Scientist: The target is a ubiquitin-like domain-containing protein from Percomorphaceae, and the binder is an 88-residue helical minibinder.

Target sequence: MAVQLKVNGPRGEEKIIDLCDDEEQMKRITVLHLKKKIEHELRIIHDIRMVFRTQTLEESSLLSSYGIKHMSTIQTLLMLPGGHR

Starting binder: SEEEDYLAWLQKGAKDDDPAEAGSYYLSLYLFWLEQGEKQKAYDSLKLAIIRAKKALALIKDKKLRREYTDWIAKAKIQLAEDLAALQ

Co-folded model of the target and the binder:
Amino acid sequence: MAVQLKVNGPRGEEKIIDLCDDEEQMKRITVLHLKKKIEHELRIIHDIRMVFRTQTLEESSLLSSYGIKHMSTIQTLLMLPGGHR
Amino acid sequence: SEEEDYLAWLQKGAKDDDPAEAGSYYLSLYLFWLEQGEKQKAYDSLKLAIIRAKKALALIKDKKLRREYTDWIAKAKIQLAEDLAALQ
């Protein structure tokens, strides 16, 4: 089964993103991979922070470690340049 | 609700002592309030994001990062002016 995510972009745009072809592939996908895909799909050139529920997603972590699955909703926010601590 | 939890999380982040962090959360509050149709709250949040970005810029020495901040602030000021004009 294809895995899709709902993404709320930083300007309020809502987009469904085709993430991968099946749940096995999903297990190998990192937050960084998703971030790059969202930046491409929404044409975001500024850094973003991604949030699932109330958890900020760490780039090196796997999506599955947060319990993200088919049609989970990912919130995004634009970061000011250098906003990472 | 999930929406109420997200708002509380943004408001907490906006209180961060690091001006670049606080500014990022105020920017997100701007977008959140726009989606809710709360225009005045949105524009107030953008004002605060700009204030925090200016504070962050005052602490930055790296030339490339300073350029990125000045560019962002200029665009944000234009966006705010357009927003306020649209209220009339």

Where does the binder sit?

Colleague: Against the target's strands and neighbouring loops, including the stretch leading into its C-terminal tail. All structures and binding outcomes here are computational estimates, and none has been measured.

Scientist: Each variant is compared with the working design, the best so far. What does S24N do? The binder's Ser24, in helix 2, touches target Met79 and hydrogen-bonds to the Leu80 backbone.

Colleague: Computed binding goes down, and no reliable pose emerges. Asparagine may be too long to preserve that hydrogen bond.

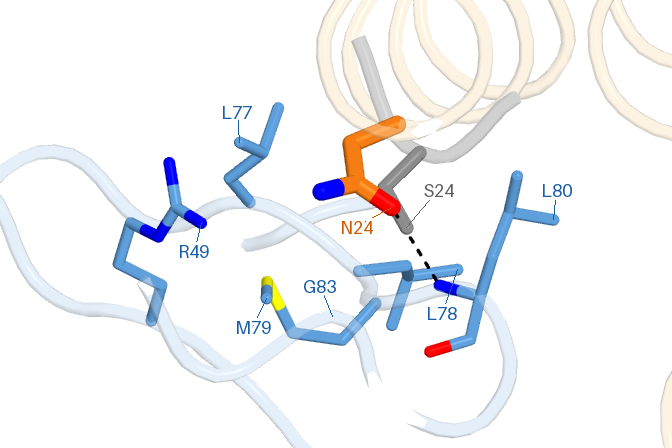
S24N near target Met79 and Leu80, with the old side chain gray, the new one orange and target residues blue. Throughout, dashed lines are the polar contacts of just the one model drawn; the text goes by what most predictions agree on, which may be fewer bonds.

Scientist: And A20N with G23K? Both helix 2 residues graze target Leu80, and position 20 also grazes target Gly83.

Colleague: The pair ranks lower, and its placement is uncertain. Larger side chains might crowd the target's tail, though either substitution could be responsible.

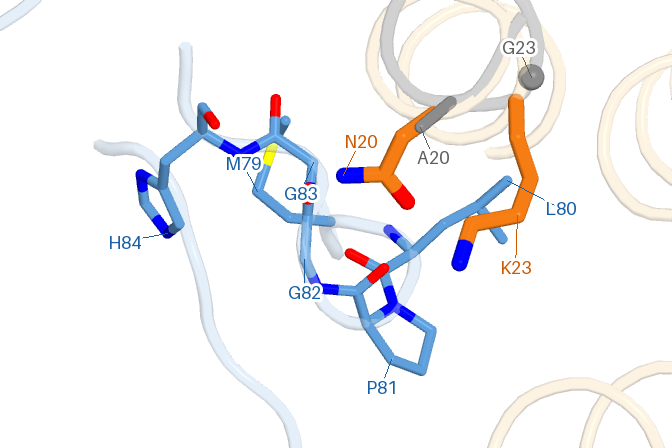
A20N and G23K laid onto the earlier pose, near target Leu80 and Gly83.

Scientist: What about E2A? Glu2, in the binder's helix 1, has no steady target contact.

Colleague: Computed binding goes up sharply, making this the working design. Ala2 rests against target Glu14. Binder Tyr6 gains target Asn8, Gly9 and Pro10, while binder Ser24 loses target Met79. Removing repulsion between the glutamates probably lets the helix settle closer.

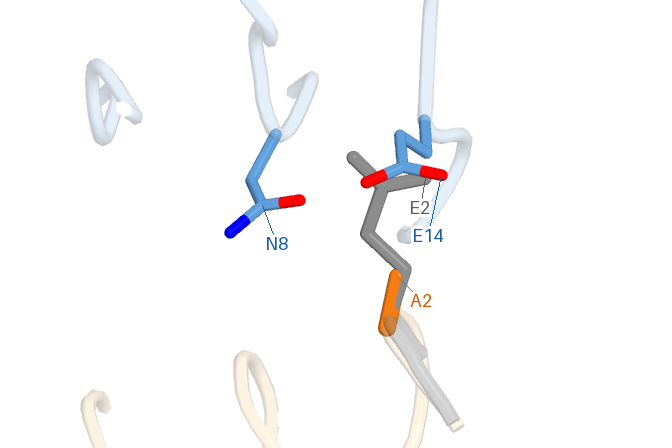
E2A near target Asn8 and Glu14, with the old binder laid onto the new pose.

Scientist: In helix 2, Y25L replaces a tyrosine lying against target Leu77. What happens?

Colleague: It is predicted to impair binding severely, and leaves no dependable pose. Leucine is hydrophobic, but presumably cannot match the ring's reach and broad face.

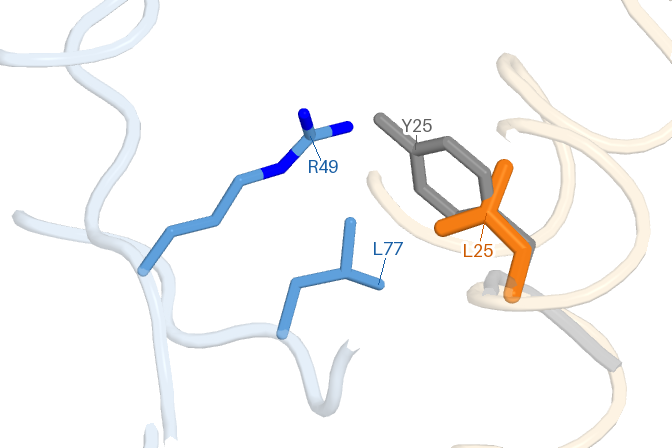
Y25L laid onto the earlier pose, near target Arg49 and Leu77.

Scientist: How about W9S? Trp9, in helix 1, covers target Val51, Gln75 and Leu77.

Colleague: That variant ranks far lower and cannot be placed with confidence. Serine likely leaves this largely nonpolar strand surface uncovered.

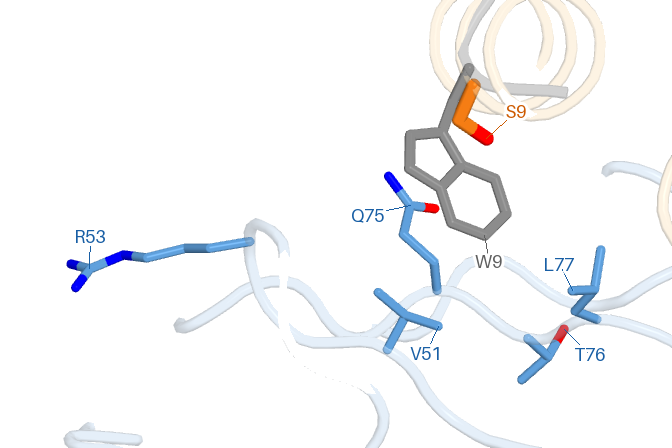
W9S laid onto the earlier pose, near target Val51, Gln75 and Leu77.

Scientist: Binder Leu27, in helix 2, meets target Leu78. What does L27P do?

Colleague: Computed binding drops steeply, with no trustworthy pose. Proline lacks the backbone amide hydrogen a helix needs, so it may distort this one.

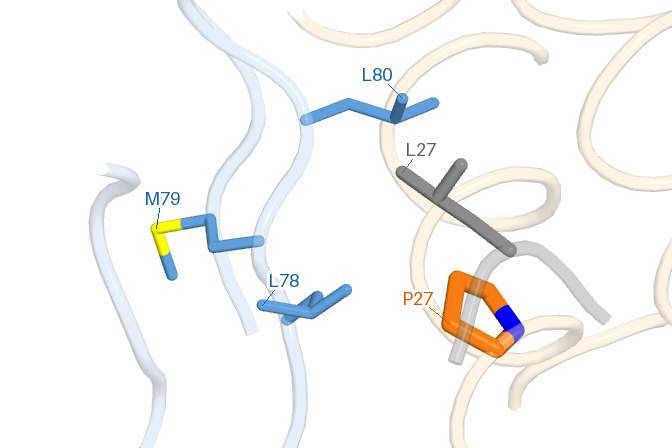
L27P beside target Leu78, Met79 and Leu80.

Scientist: And L27M, at the same contact with target Leu78?

Colleague: It is predicted to diminish binding greatly. Met27 finds no stable partner, although binder Ser24 regains target Met79. Flexible methionine perhaps holds its place less well than leucine.

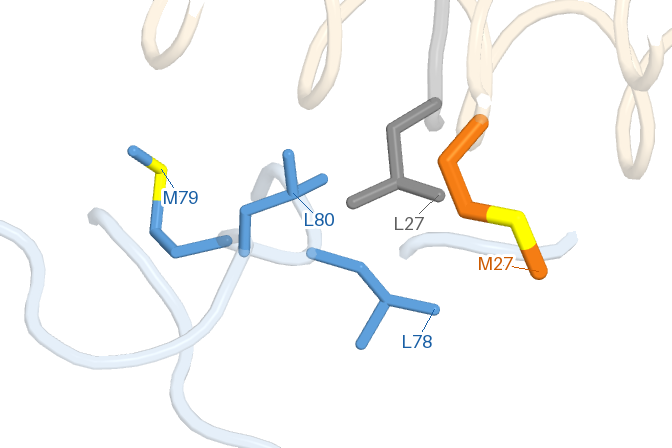
L27M beside target Leu78, Met79 and Leu80.

Scientist: E35K reverses a charge in helix 2, where Glu35 lies against target Arg11. How does it fare?

Colleague: It ranks much lower. The pose shifts, and Lys35 only brushes target Gly12. Binder Ala2 loses target Glu14, binder Tyr6 trades target Asn8 and Gly9 for Gln75, and binder Trp9 picks up target Thr54. Repulsion between lysine and arginine plausibly drives the move.

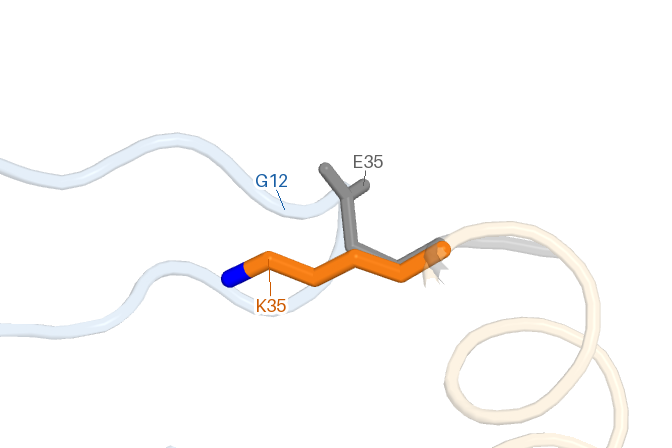
E35K near target Gly12, with the old binder laid onto the new pose.

Scientist: What of E3L with S28M? Binder Glu3 grazes target Gly12, and binder Ser28 hydrogen-bonds to the backbone of target Leu78.

Colleague: Together they are predicted to impair binding greatly, and the pose is uncertain. Methionine cannot replace serine's hydroxyl, which may matter, but the two effects aren't separated.

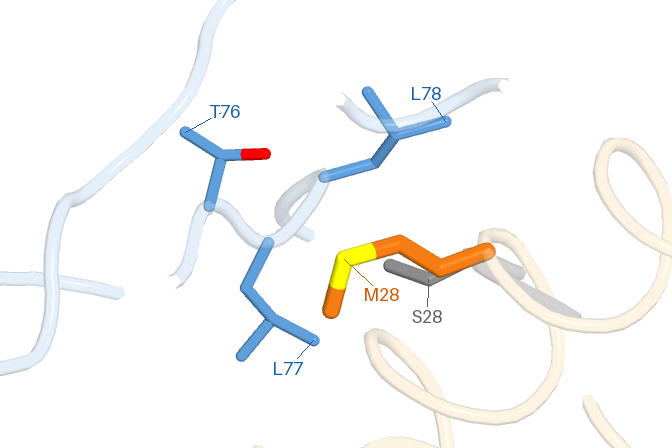
S28M laid onto the earlier pose, near target Thr76, Leu77 and Leu78.

Scientist: And L31A? Leu31, in helix 2, sits among target Pro10, Arg11 and Leu78.

Colleague: Computed binding goes down. Ala31 only skims those residues, and contacts rearrange around binder Tyr6 and Ser24. Alanine seems too short to fill the space between loop and strand.

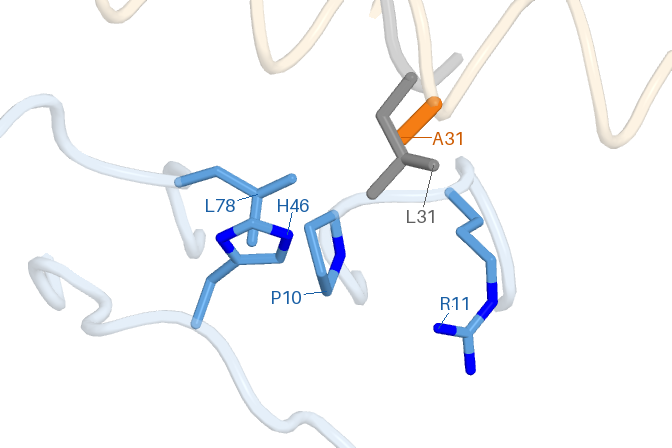
L31A near target Pro10, Arg11 and Leu78.

Scientist: What does S28W do by itself, where the helix 2 serine bonds to target Leu78's backbone?

Colleague: The variant ranks far lower, with no convincing pose. The serine's hydrogen bond is gone, and a bulky ring probably cannot fit so near the strand.

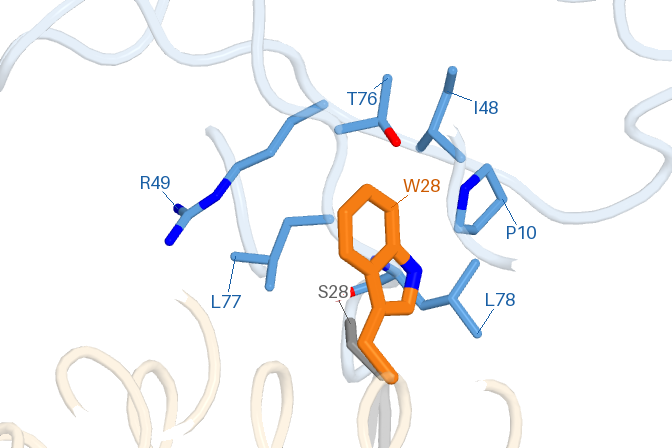
S28W laid onto the earlier pose, near target Thr76, Leu77 and Leu78.

Scientist: How about E3K, at helix 1's light contact with target Gly12?

Colleague: It is predicted to improve binding and joins E2A in the working design. Lys3 still only grazes that glycine, so the contacts don't explain the gain. A longer-range charge effect is possible.

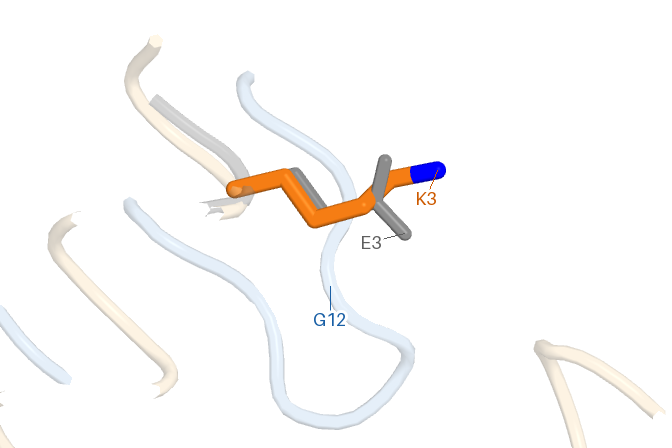
E3K beside target Gly12.

Scientist: What about S24A with L27F? Binder Ser24 touches target Leu77 and bonds to the Leu80 backbone, while binder Leu27 meets target Leu78.

Colleague: Computed binding falls sharply. Ala24 only brushes target Leu77, Leu78 and Leu80, and binder Phe27 has no steady partner. Binder Ser28 also loses its hydrogen bond. Removing the hydroxyl at position 24 may loosen helix 2, though neither substitution is isolated.

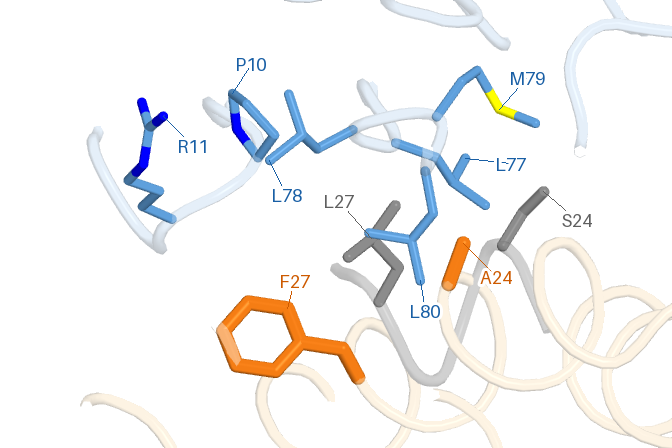
S24A and L27F near target Leu77, Leu78 and Leu80.

Scientist: And W9Q, where the tryptophan covers target Val51, Gln75 and Leu77?

Colleague: It is predicted to diminish binding strongly. Gln9 keeps only a faint contact with target Gln75, and binder Tyr6 loses target Asn8 and Gly9. A polar amide seems a poor match for the valine and leucine.

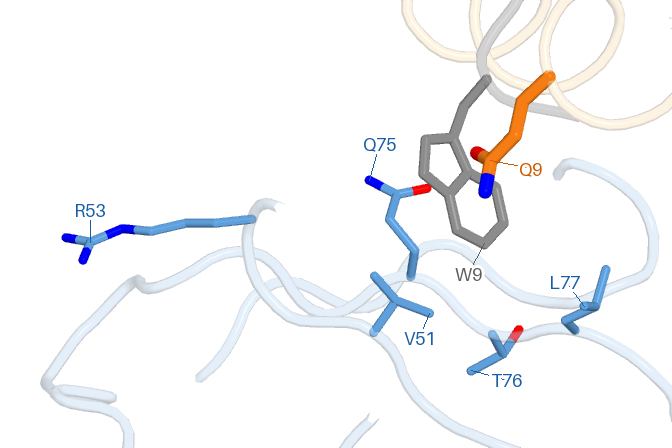
W9Q near target Val51, Gln75 and Leu77.

Scientist: What happens with L27F and Y30W? In helix 2, Leu27 touches target Leu78, while binder Tyr30 has no steady contact.

Colleague: This pair is predicted to boost binding, and both enter the working design. Phe27 spans target His46, Leu78 and Leu80, binder Trp30 grazes that histidine, and binder Ser24 regains target Met79. The phenyl ring may cover more surface when Ser24 holds the helix in place, but neither substitution can take sole credit.

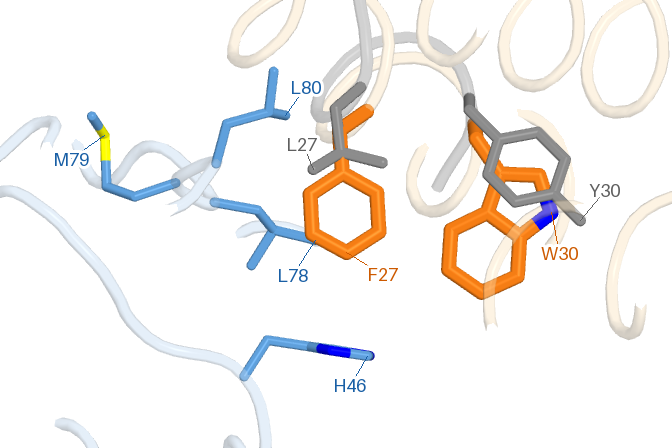
L27F and Y30W near target His46, Leu78 and Leu80.

Scientist: And S24L? The serine now contacts target Leu77 and Met79, besides bonding to the Leu80 backbone.

Colleague: It ranks far lower. Leu24 lies against target Arg49 and Leu77, but the hydrogen bond and methionine contact disappear. Added nonpolar bulk apparently cannot make up for them.

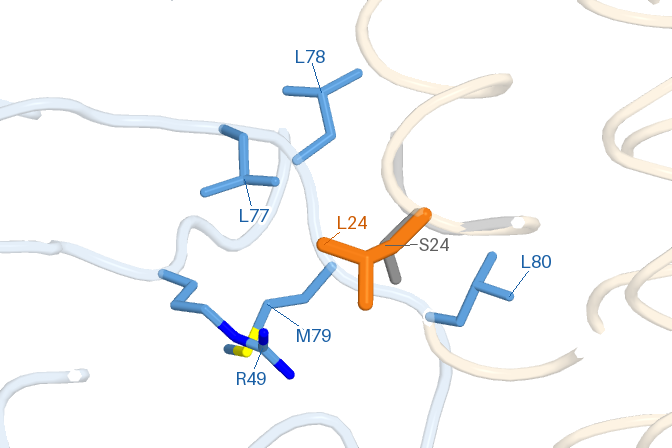
S24L near target Arg49, Leu77, Met79 and Leu80.

Scientist: W9H puts a different ring over target Val51, Gln75 and Leu77. What follows?

Colleague: Computed binding goes down a long way. His9 touches only target Gln75. Like serine and glutamine, it is probably too small and polar to cover the patch.

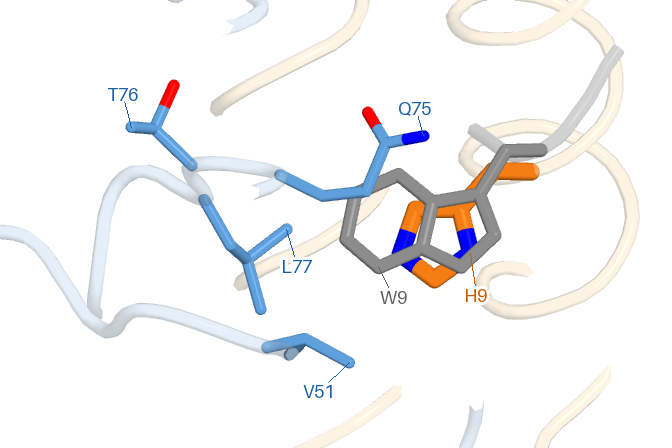
W9H near target Val51, Gln75 and Leu77.

Scientist: What about K3E with L31Y? Binder Lys3 grazes target Gly12, and binder Leu31 contacts target Pro10, Arg11 and Leu78.

Colleague: The variant ranks lower, so the working design stays. Both positions keep their contacts, Tyr31 adds target His46 and a hydrogen bond to target Arg11, and binder Phe32 meets that arginine too. Undoing E3K may outweigh these additions, but the tyrosine's own effect is unknown.

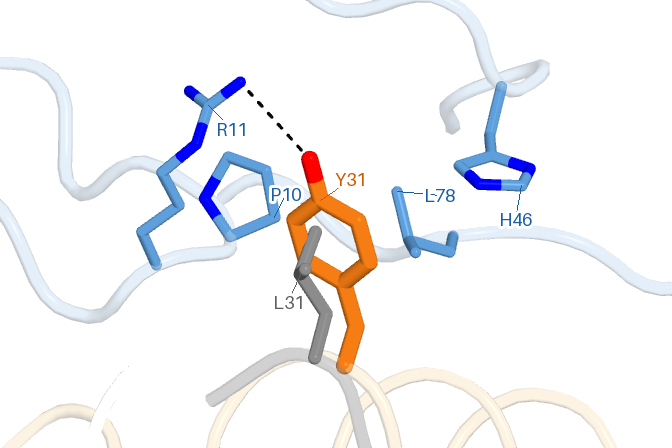
L31Y near target Pro10, Arg11, His46 and Leu78.

Scientist: Which design ranks highest overall?

Colleague: The one carrying E2A, E3K, L27F and Y30W. It ranks far higher than the start, with a confidently predicted interface.

Its sequence: SAKEDYLAWLQKGAKDDDPAEAGSYYFSLWLFWLEQGEKQKAYDSLKLAIIRAKKALALIKDKKLRREYTDWIAKAKIQLAEDLAALQ

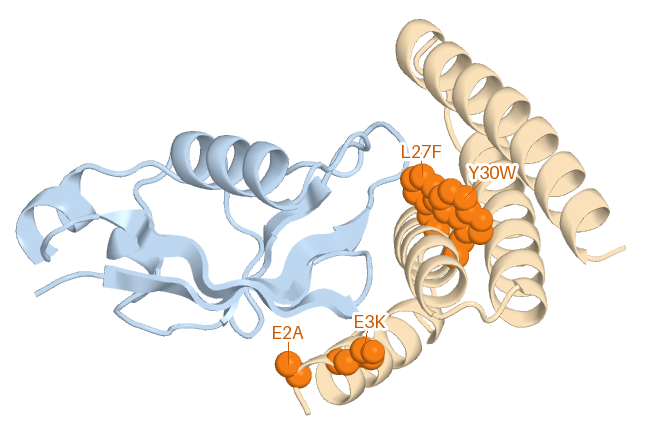
The whole final complex, with the target pale blue, the binder pale orange and side chains that differ from the start as orange spheres.

Scientist: So what does this target want from a binder?

Colleague: The predictions favor small hydrogen-bonding residues surrounded by larger hydrophobic ones. Binder Ser24 and Ser28 bond to the target backbone at Leu80 and Leu78, respectively. Around them, binder Trp9 and Tyr25 cover the target's Leu77 patch, and binder Leu31 fills in beside target Pro10, Arg11 and Leu78. On the binder, Phe27 is favored in the company of Trp30 and Ser24. Its Tyr6 meets the target's Asn8 to Gly12 stretch, and helix 4 covers target Leu80 and Pro81, though no variant tests those binder positions.

For charge, the predictions favor alanine at binder position 2 near target Glu14, lysine over glutamate at position 3, and glutamate at position 35 beside target Arg11. They disfavor enlarging either serine, shrinking binder Trp9, Tyr25 or Leu31, putting proline or methionine at position 27, and placing lysine at position 35.